The starting design was a 122-residue nanobody set against a TfoX/Sxy family protein from Quadrisphaera.

Target sequence: MAPVPADASDERRAQRRLGQELLDEVAADLAALPGSSRRRMFGCEGLFTAGRVVAFVDGDGALVVKLPPDRASDLVAEGTATRVRMGRSPAREWVAVPRAGAADELRPLWAELVRASYDHVSSGAPRPS

Starting nanobody: QVQLVESGGGSVQPGESLRLSCQASGRISSLNVMAWYRQAPGKQRELVARINKVDRAFYGDSAWGRFTISRDNTRNTVYLQMTSLNVEDTAVYYCNGIDYRGGYRENAENYWGRGTQVTVSS

Structure prediction before any mutation:
């Protein structure tokens, strides 16, 4: 018999809040990086650089980041992350990393990936014209 | 269909150790993620530990520092070594396996075992 599910709405809201708290902690450590800023997204507060999304927390409390395609593929293949569709863009770069573990255990991984996303998004900044 | 079969549960005294096993069977020989959850009476189910295909493991708050998850990819089996058990660890422990089916979360298929009871009492 499968375990009895909790109230899905309340559980998702709790997981999203916990994910946002962890992202807030990680993002605070990155606040000195050039161009970084925090902005409201629908239902959360994301990390941006030069107006572009670096990281946010989705409705399930997972960290969403944009990474080079080869790295995103590796994380998916190993089971660390899943692919995410971001509007009409190809999903090759966007991944969701679930909040499956204690915050202290997840923090180094989330910090690494948010930093990697910042670097990746910054390297793709629009050229001046 | 994939079936997950837990074993190794039982009754122990505080401070003792137990090792749980979970073997996957059926048409899936490997899974992207395997995990242990537990549910004590009157409480919500909580993550104890999870492990991915490259043996990267993460632990829930209650298990951190005391439990070790491991995976034998050849046998498609996951283990939970529990040490320094206390009465708060009394719960039904459930094995969970996830097949991401092409990598998108909306396509993932979750499998659950029936659970194995762990009872810690003095």
């Amino acid at each position: 018999m499968a375990p009895v599910p909790a109230d899905a709405s309340d559980e998702r809201r709790a997981q999203r809040r916990l994910g946002q708290e962890l992202l807030d902690e990680v993002a605070a450590d990155l606040a000195a990086l050039p161009g970084s800023s925090r902005r409201r997204m629908f239902g959360c507060e994301g990390l941006f650089t030069a107006g572009r999304v670096v990281a946010f927390v989705d409705g399930d409390g997972a960290l969403v980041v944009k990474l080079p395609p080869d790295r995103a593929s590796d994380l998916v293949a190993e089971g660390t992350a899943t692919r995410v569709r971001m509007g009409r863009s190809p999903a090759r770069e966007w991944v969701a990393v679930p909040r499956a573990g204690a915050a202290d255990e997840l923090r180094p991984l989330w910090a690494e990936l948010v930093r990697a996303s910042y670097d990746h998004v910054s390297s793709g900044a629009p050229r001046p014209s | 269909q994939v079936q997950l079969v837990e074993s190794g549960g039982g009754s122990v005294q505080p401070g003792e150790s137990l090792r749980l096993s979970c073997q996957a069977s059926g048409r899936i020989s490997s899974l992207n993620v395997m995990a242990w959850y537990r549910q004590a009476p009157g409480k919500q189910r909580e993550l104890v530990a999870r492990i991915n295909k490259v043996d990267r493991a993460f632990y829930g708050d209650s298990a951190w520092g005391r439990f070790t998850i491991s995976r034998d990819n050849t046998r498609n089996t996951v283990y939970l070594q529990m040490t320094s058990l206390n009465v708060e660890d009394t719960a039904v422990y459930y094995c969970n396996g996830i097949d991401y089916r092409g990598g998108y979360r909306e396509n993932a298929e979750n499998y659950w075992g029936r659970g194995t009871q762990v009872t810690v009492s003095s």

All structures and effects described here came from computational prediction, not measurement, and may not reflect real binding. Numbering runs sequentially along each chain rather than by an antibody scheme, and residues are the binder's unless assigned to the target.

The nanobody sat over the end of a target helix and the loop following it. At the centre, Val33 of CDR1 and Asn52, Lys53 and Val54 of CDR2 gathered around target Glu78, Gly79 and Thr80. On one side, CDR3 ran along target Thr82 to Arg85. On the other, Phe58 and Tyr59 of CDR2 met the helix bearing target Glu105.

With Phe58Ile/Tyr104Trp applied in the first trial, predicted binding was enhanced. Phe58 had rested against target Glu105, Leu106 and Leu109, of which the smaller isoleucine kept only Leu106. Trp104 retained the tyrosine's contacts with target Arg83 and Arg85 and added target Val84, suggesting that its broader ring covered this loop better. Elsewhere, Asn32 and Tyr100 gained hydrogen bonds to the target backbone. Either mutation could have driven the gain, and both entered the parent sequence, the best design so far and the base for the next trial.

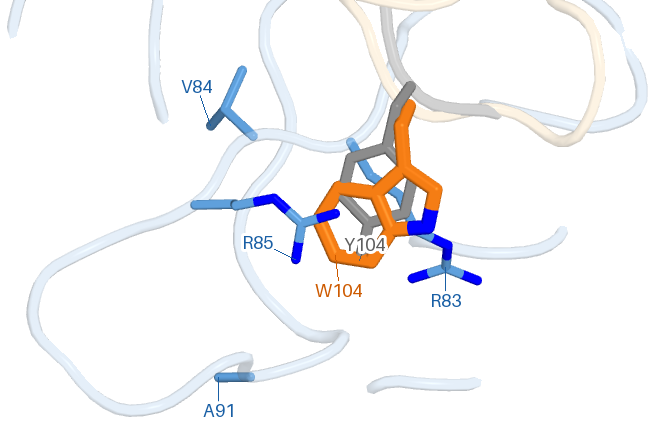
Tyr104Trp beside target Arg83, Val84 and Arg85, with the old side chain gray, the new one orange and target residues blue. Only one of the repeated predictions is pictured each time, with dashes for its possible hydrogen bonds; only those that persist from model to model count as bonds in the text.

The modelled interface after Val33Pro/Arg50Tyr/Glu106Asp was less stable, and the parent sequence was kept. Tyr50 still lay against target Ala100, and Asp106 preserved the salt bridge to target Arg85. Pro33, however, lost the valine's contact with target Gly79, and the hydrogen bonds just gained by Asn32 and Tyr100 disappeared. Proline may have distorted the backbone near the centre of the site.

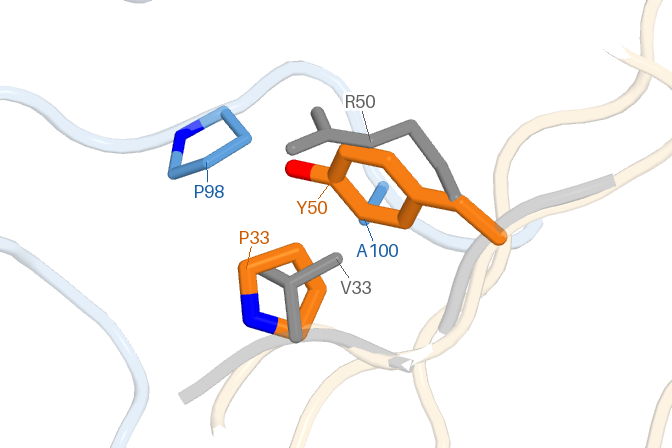
Arg50Tyr and Val33Pro near target Pro98 and Ala100, with the old binder laid onto the new pose.

Variant Arg56Lys/Ala57Pro behaved as an improved binder in the prediction and became the parent sequence. Arg56 had only grazed target Leu109 and Glu112, and Lys56 made no lasting contact. Position 57 brushed target Glu105 both before and after, while Arg105 picked up target Ala96. These contacts explain little, though proline restricts backbone motion and might have steadied CDR2.

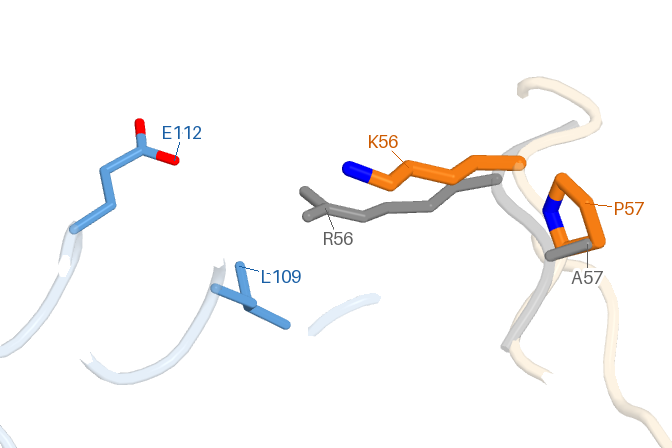
Arg56Lys and Ala57Pro with target Leu109 and Glu112.

Against the target, the Asn32His/Asp55Gly/Gly102Asp form was predicted to perform better than the parent sequence, and all three mutations were carried forward. Asn32 had skimmed target Val76 to Gly79, whereas the histidine ring settled against target Ala77 and Gly79. Such small residues leave room for a flat ring to approach the backbone. Positions 55 and 102 had no steady contact before or after, but exchanging glycines alters loop flexibility, so they may have contributed too.

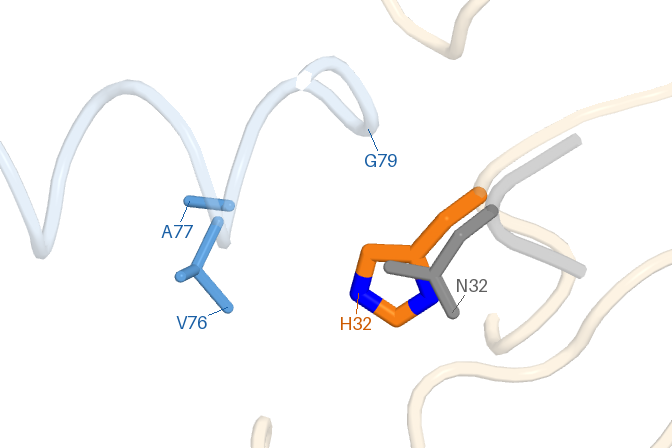
Asn32His beside target Val76, Ala77 and Gly79.

The complex bearing Val54Lys/Gly103Tyr was predicted to be looser than that of the parent sequence, and the pair was dropped. Lys54 added a salt bridge to target Glu78, which the valine had simply leaned on. Tyr103 reached target Val76 and Ala77 while keeping the backbone hydrogen bond to target Arg83. Yet His32 lost target Ala77, Tyr100 lost target Val76, and Asn52 lost its bond to the backbone of target Glu78. The new ring seemed to gain its contacts by displacing its neighbours.

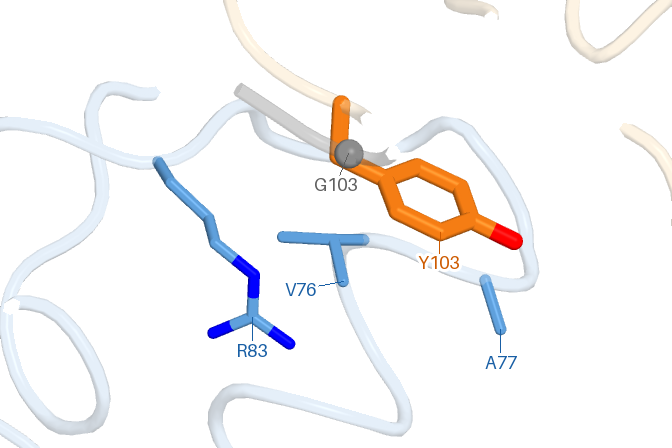
Gly103Tyr with target Val76, Ala77 and Arg83.

With Val33Ile/Gly103Asp/Glu106Trp applied, expected binding was greatly reduced. The variant could not be placed reliably on the target, leaving only the old contacts to reason from. Tryptophan could not replace the charge that Glu106 had offered target Arg85, and larger side chains at 33 and 103 may have crowded the approach to target Gly79 and Arg83.

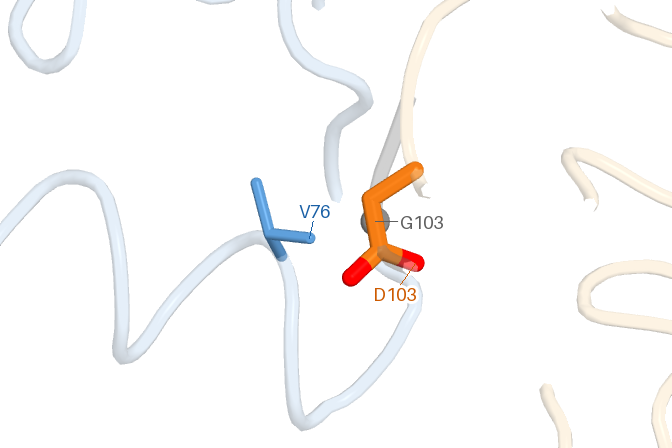
Gly103Asp near target Val76.

The computed interface after Lys53Ala/Arg105His was about as stable as before, so the parent sequence stayed. Ala53 kept both the backbone hydrogen bond and the contact with target Glu78, suggesting that the long lysine was dispensable. His105 gave up the arginine's salt bridge to target Asp58 and its contacts with target Val84 and Ala96. It still bonded to the backbone of target Arg83, however, and a new hydrogen bond to target Thr82 may have compensated.

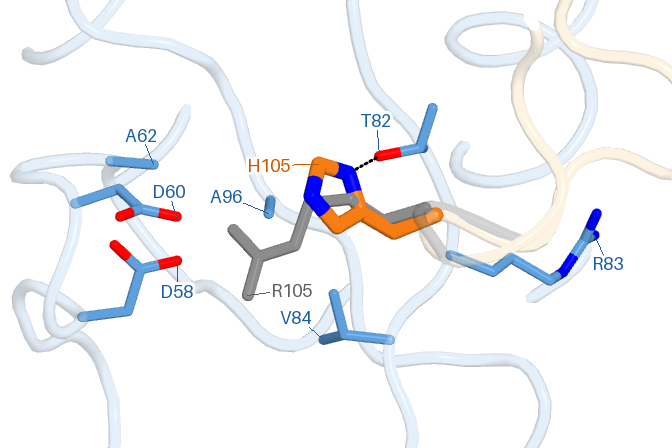
Arg105His among target Asp58, Thr82, Arg83, Val84 and Ala96.

Variant Val33His/Arg105Lys was modelled as a severely compromised binder. Lys105 formed salt bridges with target Asp58 and Asp60, but His33 left target Gly79 and only just reached target Pro98. The nanobody shifted, pulling His32 off target Ala77, and Leu47 and Arg50 off target Ala100. Histidine was perhaps too bulky for the valine's place, and new contacts from Lys56 and Pro57 did not make up the loss.

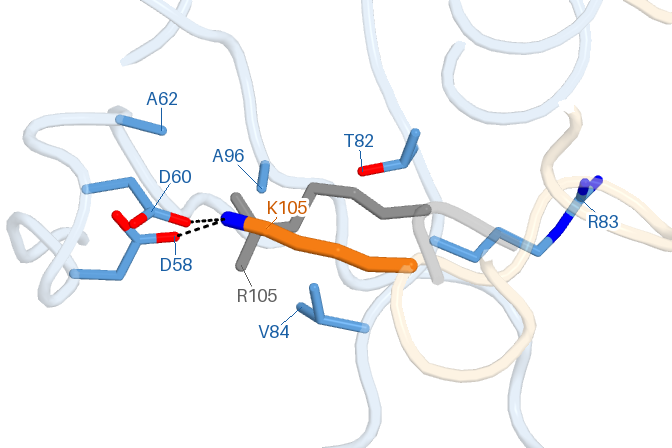
Arg105Lys with target Asp58, Asp60, Arg83 and Val84.

The Asn52Tyr/Lys53Arg form performed far worse than the parent sequence in the prediction. Asn52 had hydrogen-bonded to target Thr80 and the backbone of target Glu78. Tyr52 lay instead against target Pro98 and Ala100 in a shifted pose, while Arg53 traded the backbone bond with target Glu78 for contact with target Gly79. A long aromatic side chain probably could not reproduce the short amide's bonding geometry.

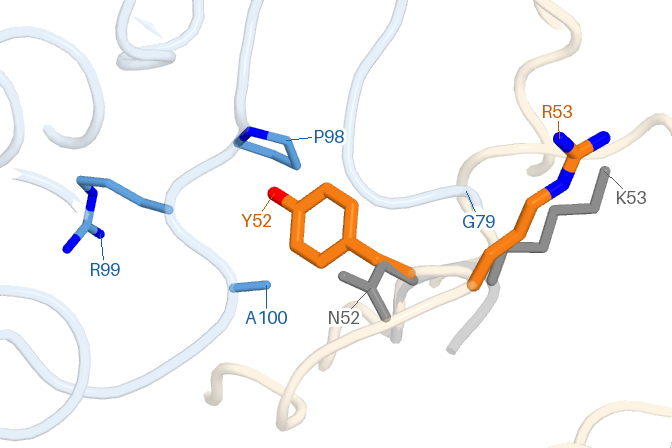
Asn52Tyr and Lys53Arg near target Gly79, Pro98 and Ala100, with the old binder laid onto the new pose.

The complex bearing Asn52Tyr/Tyr59Asn was expected to be much looser than that of the parent sequence. Tyr52 again moved to target Pro98 and Ala100, and His32 and Val33 came away from target Gly79, as they had in the previous trial. Asn59 kept neither of the hydrogen bonds from the Tyr59 backbone to target Ala102 and Glu105. The repeated shift pointed to Tyr52, without clearing its partner mutations.

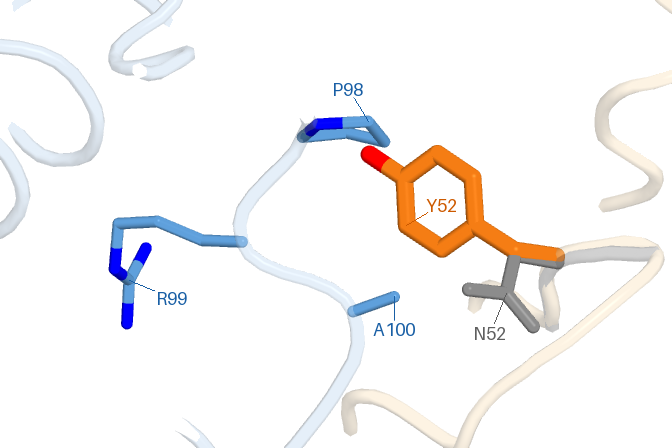
Asn52Tyr near target Pro98, Arg99 and Ala100, with the old binder laid onto the new pose.

With Asn52Asp/Tyr59Phe applied, predicted binding fell sharply, and no dependable arrangement of the complex emerged. Aspartate matches asparagine in size, but it cannot donate a hydrogen bond to a backbone carbonyl, and it would bring negative charge close to target Glu78. This seemed the likelier cause, since Tyr59 had bonded through its backbone, although the loss of its hydroxyl was not tested alone.

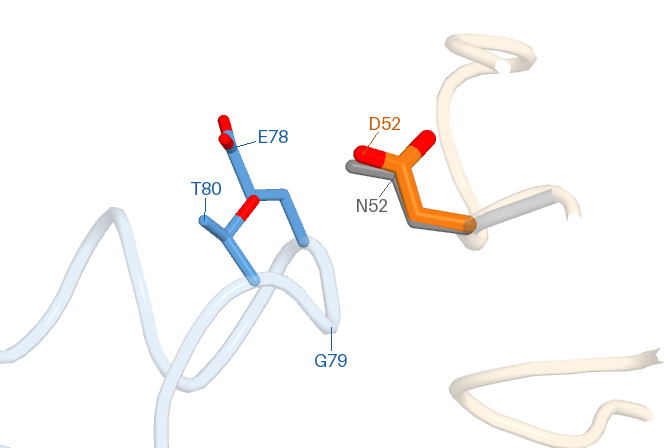
Asn52Asp beside target Glu78, Gly79 and Thr80, with the variant laid onto the earlier design's pose.

The interface after Asn52Asp/Gly103Gln was computed to be far less stable, and its geometry was again uncertain. Both original residues had bonded to the target backbone, Asn52 at target Glu78 and Gly103 at target Arg83, so two attachment points may have been disturbed together.

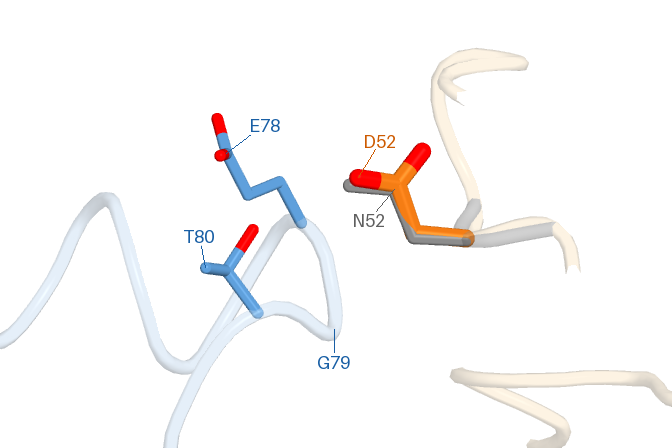
Asn52Asp with target Glu78, Gly79 and Thr80, superimposed on the earlier design's pose.

Variant Tyr59Phe/Gly103Arg/Glu106Arg behaved as a much weaker binder in the prediction, with no trustworthy pose. Reversing the charge at 106 would turn attraction to target Arg85 into repulsion, and Arg103 would add another positive charge near target Arg83. That was a plausible explanation, though the share due to Phe59 remained unknown.

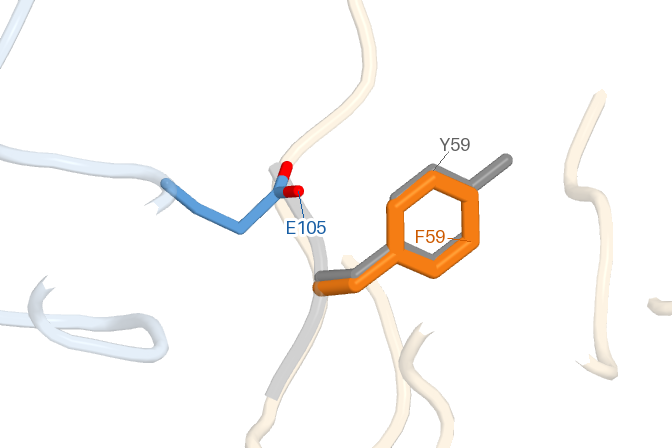
Tyr59Phe beside target Glu105, with the variant laid onto the earlier design's pose.

The Tyr100Leu/Trp104Tyr form was predicted to perform on a par with the parent sequence and was not adopted. Tyr100 had covered target Val76, Gly79, Ala81 and Thr82 and bonded to the backbone of target Gly79, whereas leucine touched only target Thr82. Tyr104 spanned target Arg83 to Arg85 just as tryptophan had, a reason for caution in crediting Trp104 with the first trial's gain. The contacts did not explain why the sparser interface held up.

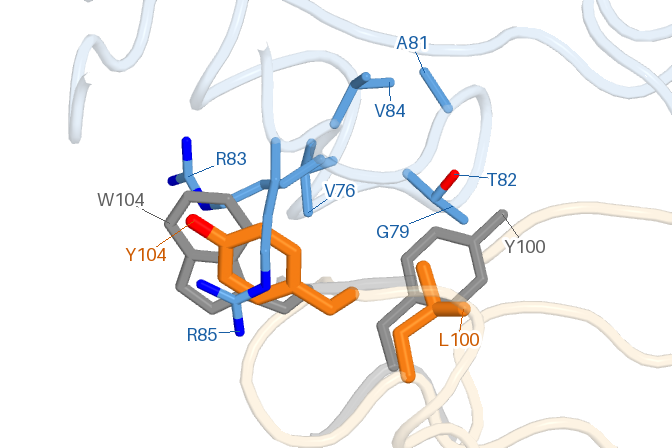
Trp104Tyr and Tyr100Leu along target Val76, Gly79 and Ala81 to Arg85.

The modelled complex bearing His32Asn/Arg105Tyr was far looser than that of the parent sequence. Asn32 replaced the ring's packing with a hydrogen bond to the backbone of target Ala77. Tyr105 made only glancing contact with target Thr82 and Arg83, losing both the salt bridge and the backbone bond. Histidine at 105 had kept that backbone bond, which may explain part of the difference, but the reversion at 32 could also have been costly.

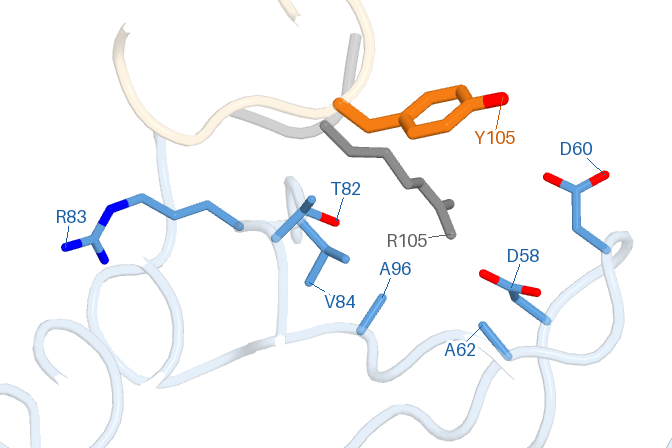
Arg105Tyr among target Asp58, Thr82, Arg83 and Val84.

With Ile58Val/Tyr59Trp/Arg105His applied, computed binding was strongly reduced. His105 made the same contacts as when it had been tolerated, which directed suspicion toward CDR2. There, Val58 met target Ala100 in place of target Leu106, and Trp59 lost the bonds to target Ala102 and Glu105, scarcely reaching target Gly101. The changed side-chain sizes may have unseated this edge of the interface.

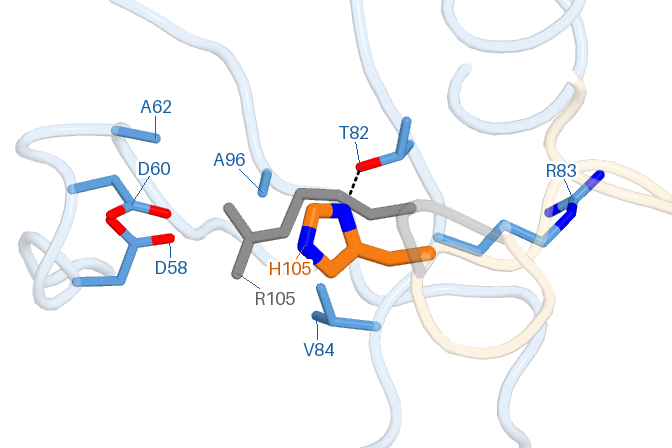
Arg105His with target Asp58, Asp60, Thr82 and Arg83.

The predicted interface after Val33Asp/Gly103Phe was much less stable, and the nanobody found no well-defined position. Aspartate would place a charge where valine had made a nonpolar contact with target Gly79. Phenylalanine may also have crowded the region where Gly103 had paired with target Arg83.

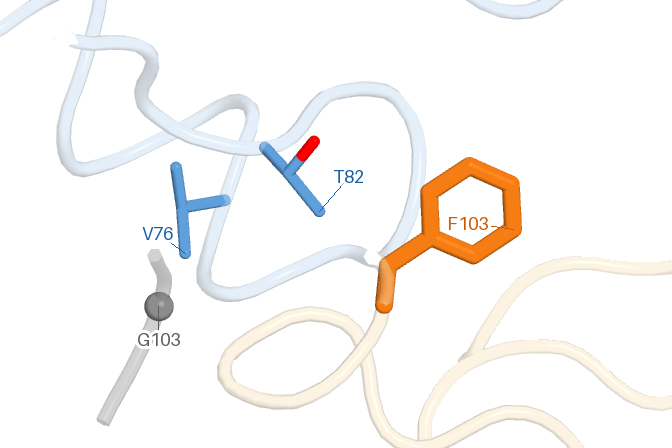
Gly103Phe near target Val76 and Thr82, with the variant laid onto the earlier design's pose.

Variant Val33His/Pro57Lys/Gly103Leu was predicted to be a badly compromised binder, with a placement too uncertain to yield contacts. It enlarged the residues that had met target Gly79 and Arg83 and removed the proline near target Glu105. Crowding, a more mobile CDR2 or both could have been responsible.

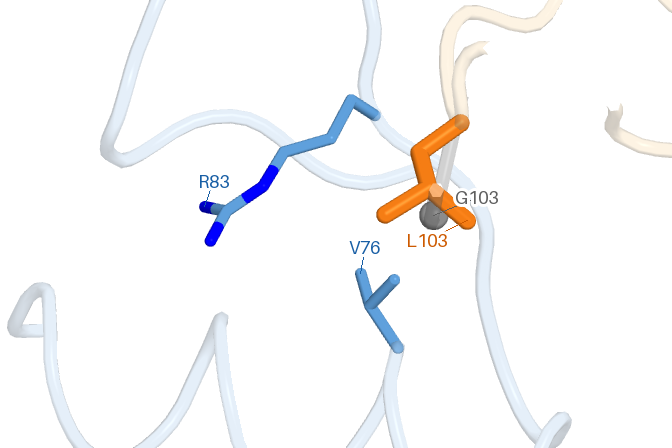
Gly103Leu near target Val76 and Arg83.

The best design overall was therefore the parent sequence established in the fourth trial, carrying Asn32His/Asp55Gly/Arg56Lys/Ala57Pro/Phe58Ile/Gly102Asp/Tyr104Trp. It was predicted to bind far better than the starting design, and its interface was modelled with confidence.

Final nanobody: QVQLVESGGGSVQPGESLRLSCQASGRISSLHVMAWYRQAPGKQRELVARINKVGKPIYGDSAWGRFTISRDNTRNTVYLQMTSLNVEDTAVYYCNGIDYRDGWRENAENYWGRGTQVTVSS

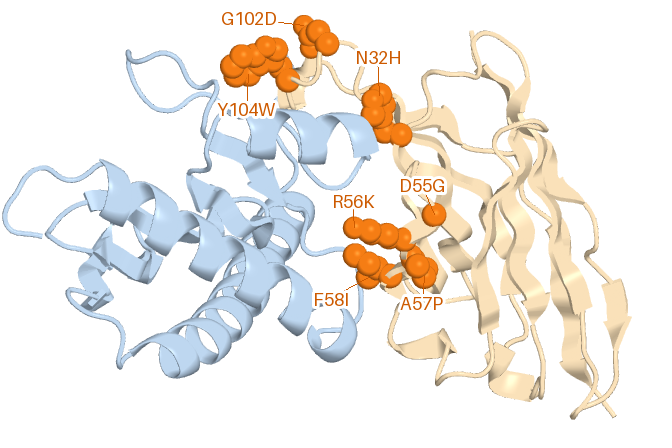
The whole final complex, with the target pale blue, the binder pale orange and the side chains that differ from the start as orange spheres.

The predictions favored a binder that followed the target's exposed backbone closely, although mutations always came in groups and each position's role remains an inference. At the centre, they favored a compact nonpolar valine at 33 against target Gly79, a histidine ring beside it at 32, and an asparagine amide at 52 bonding to target Glu78 and Thr80. One flank was carried by Ile58 against target Leu106 and the backbone bonds of Tyr59, perhaps steadied by Pro57. The other was carried by glycine at 103, an aromatic ring at 104, arginine or histidine at 105 keeping the backbone bond to target Arg83, and an acidic residue at 106 facing target Arg85.

Positions 53 and 100 appeared to tolerate smaller side chains. The predictions argued against replacing Val33, Asn52 or Tyr59, even with close relatives, against adding a side chain at 103, and against giving up the negative charge at 106.